Target, a UTRA domain-containing protein from Streptomyces: METAIRRDTAPSQVAELLGIASADQTVIRARHMYDGDRLVQLADSYVPVDVAEAASIESPDPGLGGIISRMRDAGFEQTEAIEEITLYAATSVEAEAFGVEVGSNLLQITHTGYTKTGRAVEVTVHRPSPGWVLRYSPPIS

Starting design, a 67-residue minibinder: MRVIIHYYYDENGRAMARVTIIDDDGNVIEDEEYPLIYEDGVYYIEITFYDADKGVEVTVVARWPPQ

Predicted complex (target, then binder):
């Protein structure tokens, strides 16, 4: 796994999910996840600066349990989450990364985590490689 | 098509997921709550659906809490 960390503004949709102004800074953790040599996921995590500083998550090595555990230990435990799963058209970036044509339909999962007070403290945009299947198996009844 | 999963703990502390599926016209075609499956120290849900407009079948194994 490769991780790049920076401070920057978030895309407008992400800023809206976090409940911050579009000009506000976030700590961005951009991750490339591999199975052996094969890239299987891109993941970009966006955290408000105050939360990221309190949880000390600007380090490439988040320690055991990852950034969610660090955020919990710093007082930002998530008790609810919403995931939105949609399709998007691959840009040249995803096309090169995953070996697909530009414009190919790819899966996007946008995860927003909330504390018990209702504050959105983390958004992660997951872009898995082609061939992921979203399977919903309702109870037999 | 949009799939929305709301992960939460109910009043008894039980891990739950509410799954909502919305078609491209904005109609809710699925809206159900399920207890999460607990295996290997995590809760998870497995979701498979077919997006007929894009001609693809999608299955996801989502984990809660996230990594």
């Amino acid at each position: 796994m490769e991780t790049a960390i920076r401070r920057d503004t978030a895309p407008s949709q992400v800023a809206e999910l976090l409940g911050i102004a579009s000009a506000d800074q976030t700590v961005i953790r951009a991750r490339h996840m591999y199975d052996g040599d094969r890239l299987v996921q891109l993941a970009d995590s966006y955290v408000p600066v105050d939360v990221a500083e309190a949880a000390s998550i600007e380090s490439p090595d988040p320690g055991l349990g990852g950034i969610i555990s660090r955020m919990r230990d710093a007082g930002f435990e998530q008790t609810e989450a919403i995931e939105e799963i949609t399709l998007y058209a691959a840009t040249s970036v995803e096309a090169e990364a995953f070996g697909v044509e530009v414009g190919s339909n790819l899966l996007q999962i946008t995860h927003t985590g909330y504390t018990k007070t209702g504050r959105a403290v983390e958004v992660t945009v997951h872009r898995p490689s082609p061939g992921w299947v979203l399977r919903y198996s309702p109870p037999i009844s | 098509m949009r799939v929305i999963i709301h992960y939460y703990y109910d009043e008894n502390g039980r891990a739950m997921a509410r799954v909502t599926i919305i078609d491209d016209d904005g109609n809710v075609i699925e809206d159900e709550e399920y207890p999460l499956i607990y295996e290997d120290g995590v809760y998870y849900i497995e979701i498979t659906f077919y997006d007929a407009d894009k001609g693809v079948e999608v299955t996801v194994v989502a984990r809660w809490p996230p990594q």

The site centred on the target strand from T79 to L87, which offered backbone hydrogen bonds and a mixture of acidic and nonpolar side chains. The binder's first strand paired with it, while its sixth reached target L107 and L134. All structures and binding effects here were computed, not measured. Each mutant was made from the template, the best design up to that point.

## Mutant 1: R2Q and E30Y

Binder R2 formed a salt bridge with target E84 and lay against T86; binder E30 had no persistent contact. With both substitutions, predicted binding was worse. The complex could not be modelled reliably, and the two effects could not be separated.

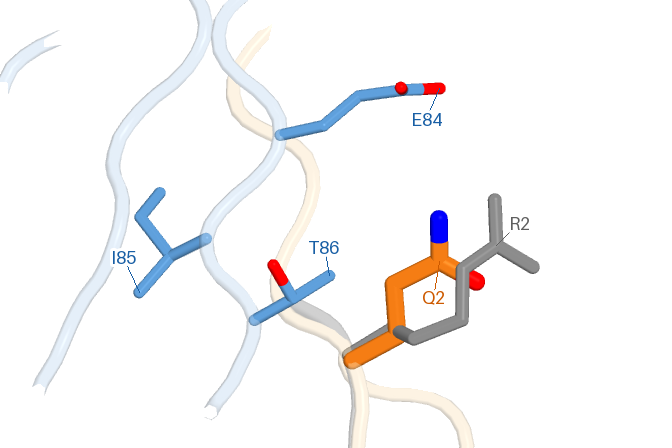
R2Q beside target E84, I85 and T86, with the old side chain gray, the new one orange and target residues blue. Each close-up shows one of several predicted models, with close polar atoms joined by dashes; the description keeps to bonds found in a majority of the models.

## Mutant 2: E30K and P66L

E30K reversed a charge outside the contacts, and P66L replaced a proline that grazed target I68. The computed result was impaired binding, with no dependable pose. Losing proline's rigidity may have mattered, though the contacts offered little explanation.

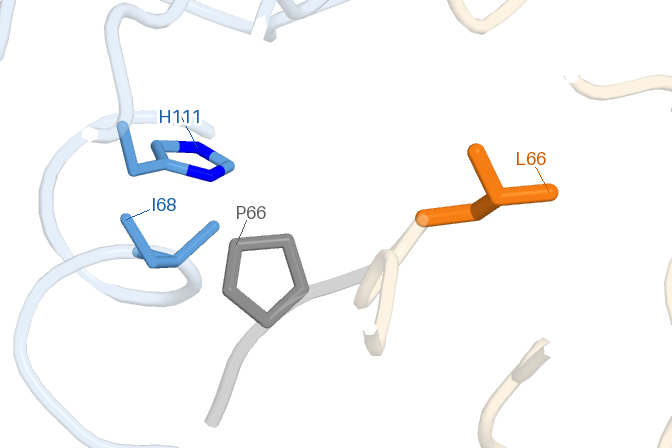
P66L, laid onto the template's pose, near target I68 and H111.

## Mutant 3: Y8F and K54R

Binder Y8 rested on target E80, and K54, in a loop, on target L87 and N105. With these substitutions, the predicted hold tightened. Both positions kept their packing, R54 added a hydrogen bond to the L87 backbone, and binder V60 now met target I85. Arginine's reach may have helped, but neither substitution was tested alone. Both were carried forward.

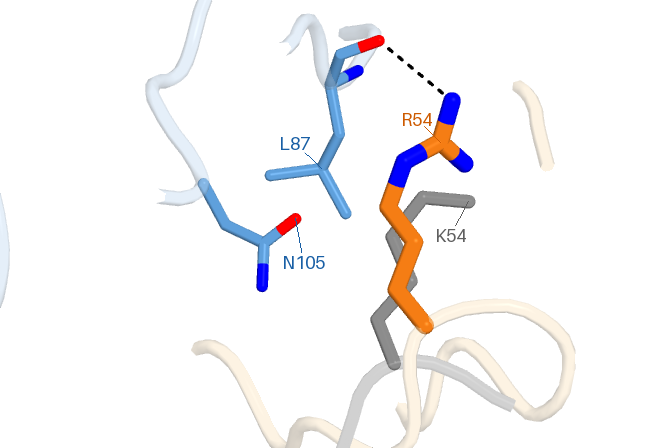
K54R beside target L87 and N105.

## Mutant 4: A62I

Binder A62, on the sixth strand, only brushed target E83. Isoleucine appeared highly detrimental to predicted binding. No convincing pose emerged; a branched, nonpolar side chain was probably a poor neighbour for the carboxylate.

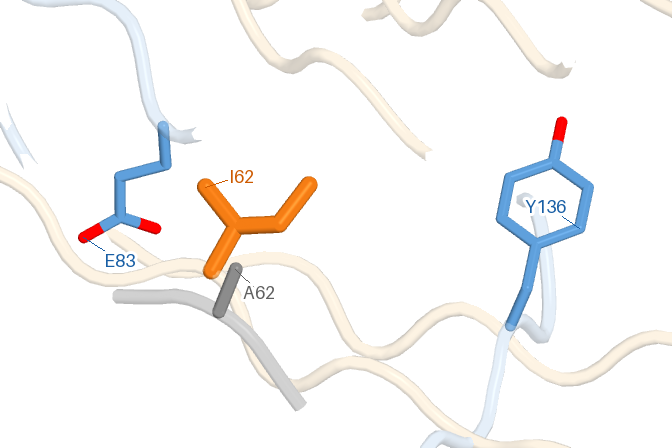
A62I near target E83 and Y136.

## Mutant 5: R2E

This reversed the charge of the binder arginine that paired with target E84 and touched T86. The mutant was predicted to bind less tightly than the template. Its placement was uncertain, but repulsion between two glutamates was a likely cause.

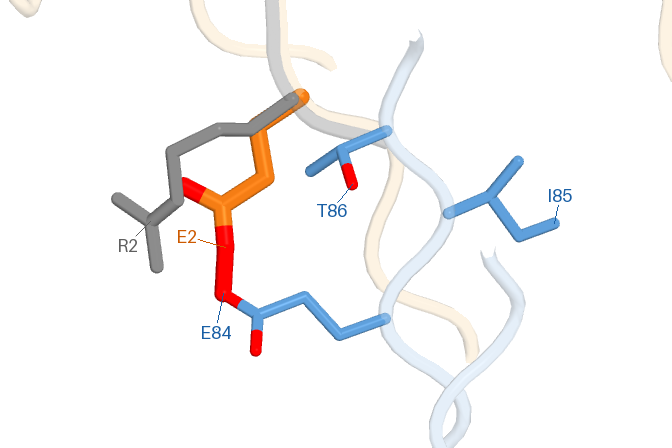
R2E beside target E84, I85 and T86.

## Mutant 6: W64Y and P66V

Binder W64 covered target T79, E80 and A81, and P66 now sat against target H111. Modelled binding was far worse after the two substitutions, and the pose was unresolved. A smaller ring might cover that stretch less well, and valine lacks proline's constraint; either could have been responsible.

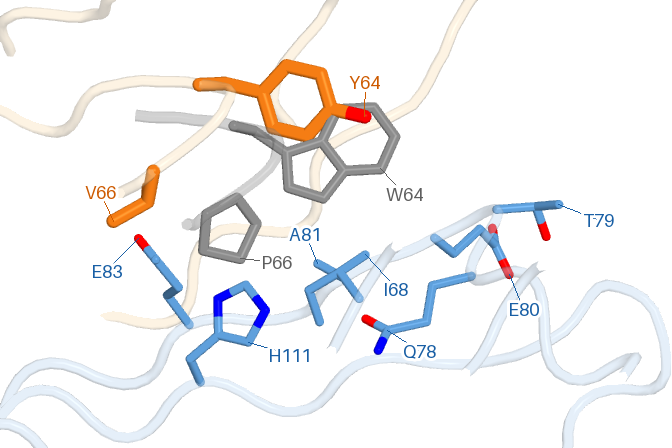
W64Y and P66V near target I68, T79, E80, A81 and H111.

## Mutant 7: V60P and R63Y

Binder V60 lay against target I85 and L134, while R63 had no lasting contact. Together the substitutions impaired predicted binding. Neither new residue engaged the target, and the binder shifted, gaining contacts with target Y136, P138 and P139 while losing several at L87 and N105. Proline, which lacks an amide hydrogen, may have disturbed the sixth strand.

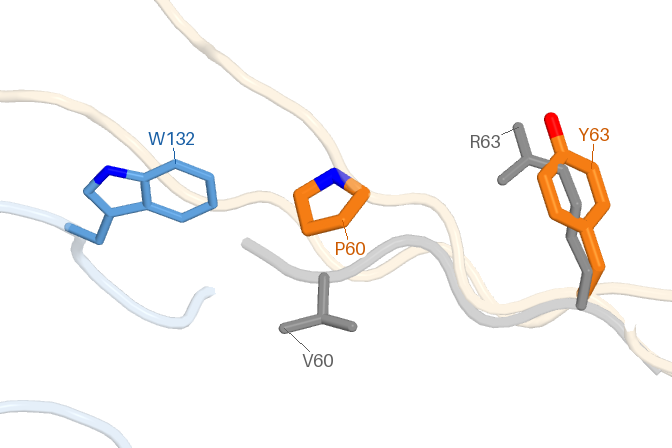
V60P and R63Y near target W132, with the old binder laid onto the new pose.

## Mutant 8: Y7F and V61I

Binder Y7 shared a backbone hydrogen bond with target A81, packed against A81 and E83, and hydrogen-bonded to E83. Binder V61 skimmed target L134 and R135. With these substitutions, the computed grip tightened greatly. F7 kept everything except the hydrogen bond to E83, and I61 remained peripheral. The hydroxyl was evidently dispensable, but the contacts did not explain the gain. Both substitutions joined the template.

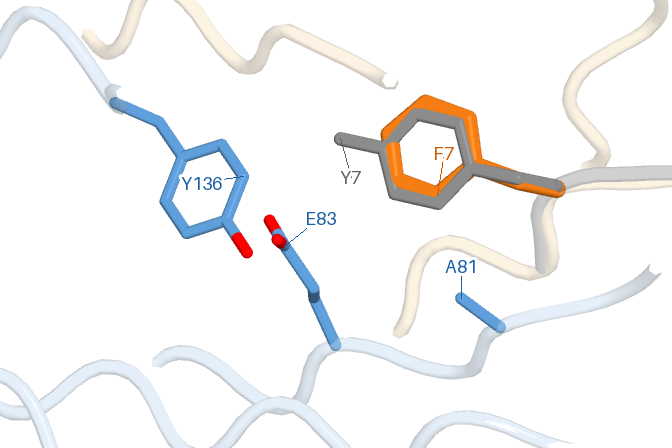
Y7F beside target A81, E83 and Y136.

## Mutant 9: H6F and F8M

Binder H6 hydrogen-bonded to target E80 and leaned on I82, and F8 also lay against E80. The pair of substitutions appeared very damaging to modelled binding. F6 touched E80 and I82 but could not supply the hydrogen bond, and M8 lost steady contact. Loosening both holds on E80 was a plausible cause.

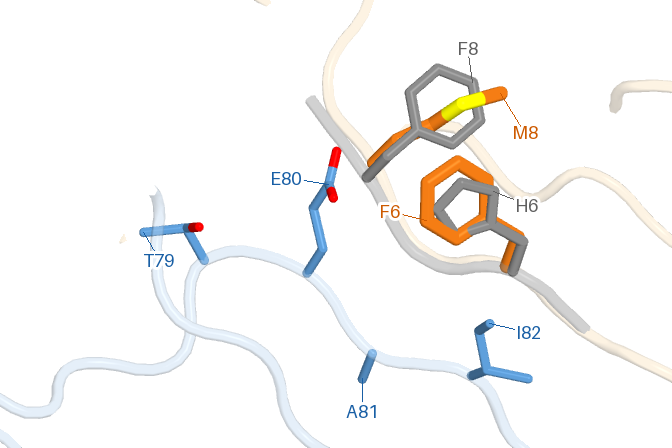
H6F and F8M beside target T79, E80, A81 and I82.

## Mutant 10: H6F and V60M

Binder H6, the partner of target E80 and I82, was replaced along with V60, which sat on target I85. This mutant was predicted to bind far less tightly, and it had no reliable pose. The missing histidine hydrogen bond was again a suspect, though methionine might also have fitted badly.

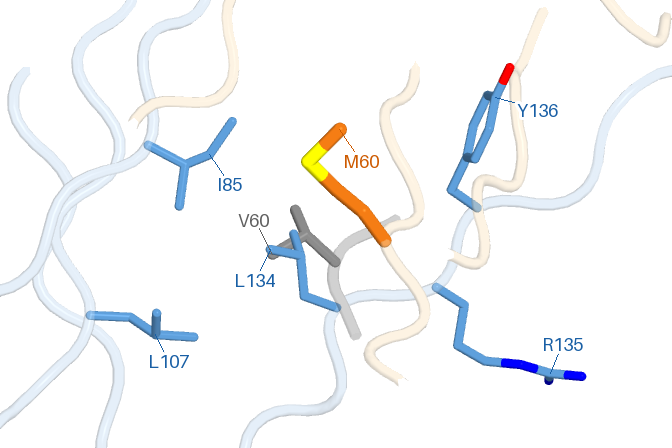
V60M near target I85, L107, L134 and Y136.

## Mutant 11: H6L and R54Y

H6L altered the same contacts with target E80 and I82, and R54Y replaced the binder arginine lying on target L87 and N105. Predicted binding was much worse, with no trustworthy placement. All three mutants with a nonpolar residue at position 6 had fared badly, suggesting a need for hydrogen bonding there, although each carried a second substitution.

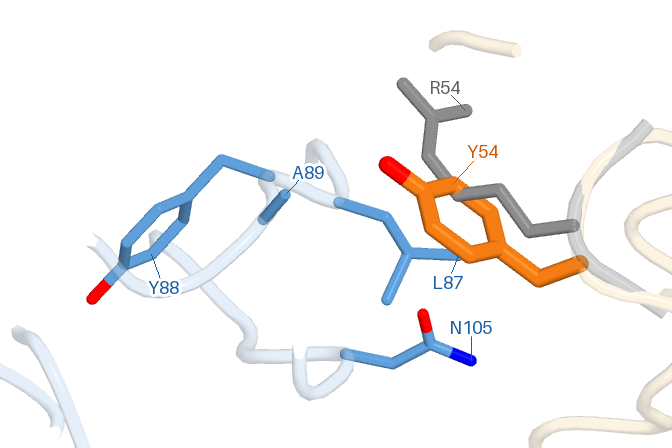
R54Y near target L87, Y88, A89 and N105.

## Mutant 12: F7H and Y9Q

Binder F7 rested on target A81 and E83, and Y9 only just reached target T79. The computed consequence of replacing them was severe impairment. The pose was undetermined, but the smaller, polar histidine may have packed less well than a six-membered ring, and Y9Q removed a second aromatic.

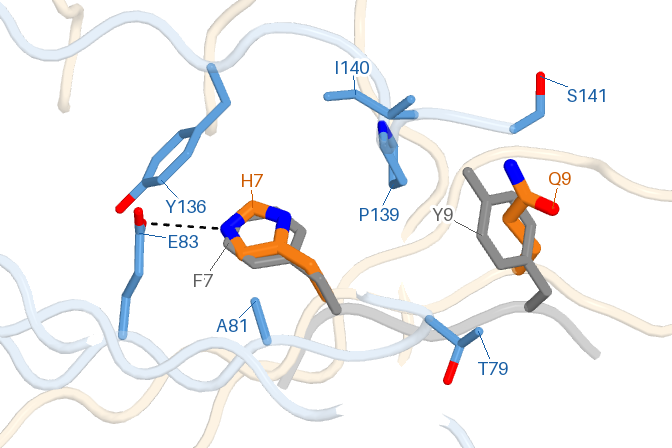
F7H and Y9Q near target T79, A81, E83 and Y136.

## Mutant 13: V3T and A62D

Binder V3 met target I85 through both backbone and side chain, and A62 lay at the edge of target E83. With both substituted, the predicted hold loosened sharply, leaving no clear pose. Threonine brought a hydroxyl to a nonpolar contact and aspartate put one acid near another, so both were plausible liabilities.

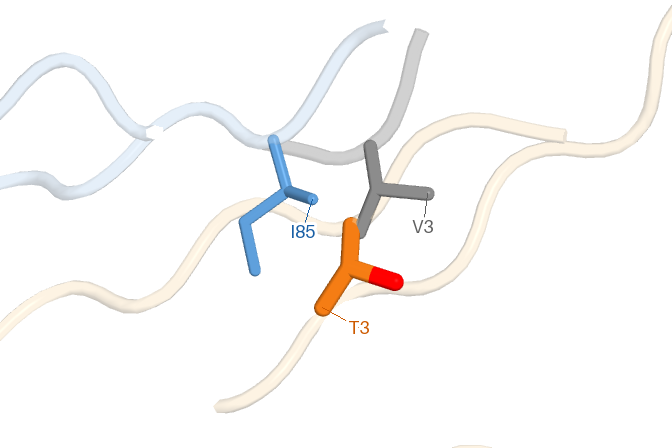
V3T beside target I85.

## Mutant 14: I4L and D51Q

Binder I4 had glancing contacts with target I82, E83 and E84, and D51 packed against target L87. These substitutions appeared strongly unfavorable for computed binding. No pose could be trusted, and such modest contacts did not account for so large a loss.

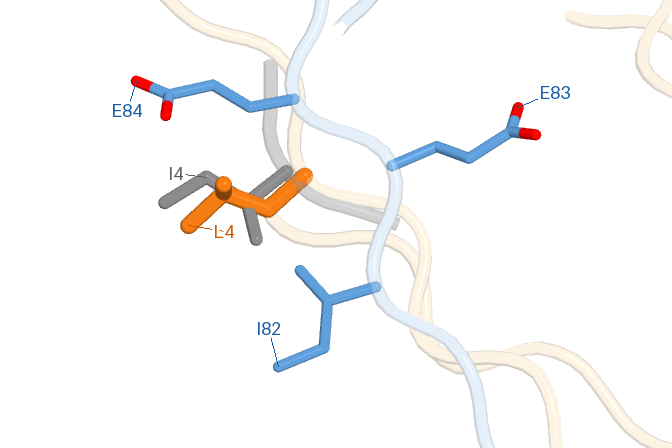
I4L near target I82, E83 and E84.

## Mutant 15: F8N and R63A

Binder F8 lay on target E80, and R63 now brushed target E83. The mutant was expected to bind less tightly than the template. N8 still touched E80 and even hydrogen-bonded to it, while A63 stayed marginal. The ring's broad surface may have been worth more than that bond, though R63A could have contributed.

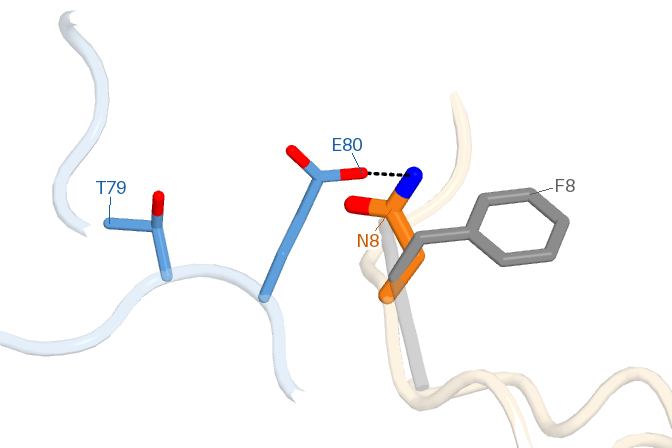
F8N beside target T79 and E80.

## Mutant 16: A62R

Binder A62 still made only slight contact with target E83. With arginine there, predicted binding was far better. R62 formed a salt bridge with E83 and packed against target I109, and binder W64 gained target Q78. A long, flexible, positive side chain apparently suited both the acid and its nonpolar neighbour, as isoleucine and aspartate could not. This single substitution entered the template.

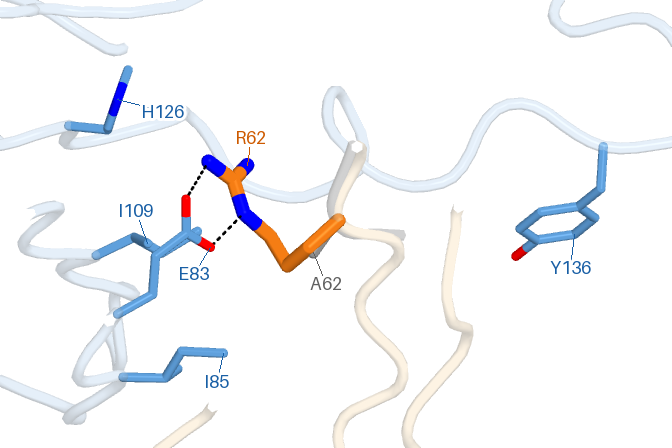
A62R among target E83, I85, I109, H126 and Y136.

## Mutant 17: R2N

Binder R2 still paired with target E84 and touched T86. Asparagine had essentially no net effect on computed binding. N2 hydrogen-bonded to E84 and packed against it, so the salt bridge seemed replaceable, at least in this template. R2 was retained.

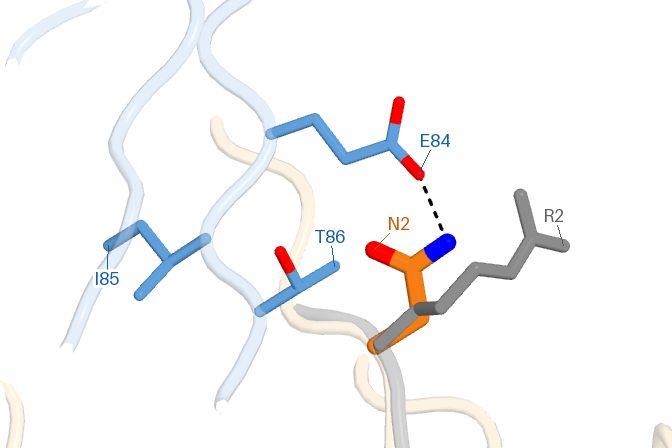
R2N beside target E84, I85 and T86.

## The final design

Mutant 16 was best overall, with a confidently modelled interface and far better predicted binding than the start. It carried Y7F, Y8F, K54R, V61I and A62R.

Final sequence: MRVIIHFFYDENGRAMARVTIIDDDGNVIEDEEYPLIYEDGVYYIEITFYDADRGVEVTVIRRWPPQ

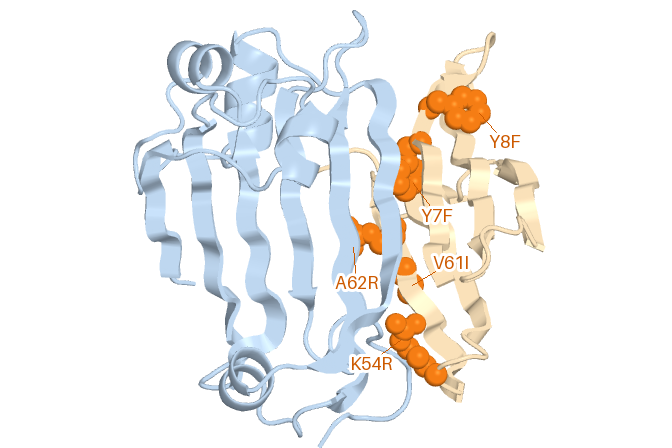
The final complex, target pale blue and binder pale orange, with side chains that differ from the start as orange spheres.

The predictions favored a binder strand paired through V3, I5 and F7 with the backbone of target I85, E83 and A81, with side chains matched to the nearby acids. The clearest preference was for arginine at binder position 62, facing target E83 and I109. Binder position 2 took arginine or asparagine opposite E84, and H6 supplied a hydrogen bond to E80.

Around these, the models favored phenylalanines at binder positions 7 and 8, tryptophan at 64 over target Q78 to A81, valines at 3 and 60 against I85, arginine at 54 on L87 and N105, and proline at 66 by I68 and H111. These preferences came from paired substitutions and were less certain. The predictions argued against acids at binder positions 2 and 62 and isoleucine at 62, and more tentatively against nonpolar residues at 6, proline at 60 and loss of the interface aromatics.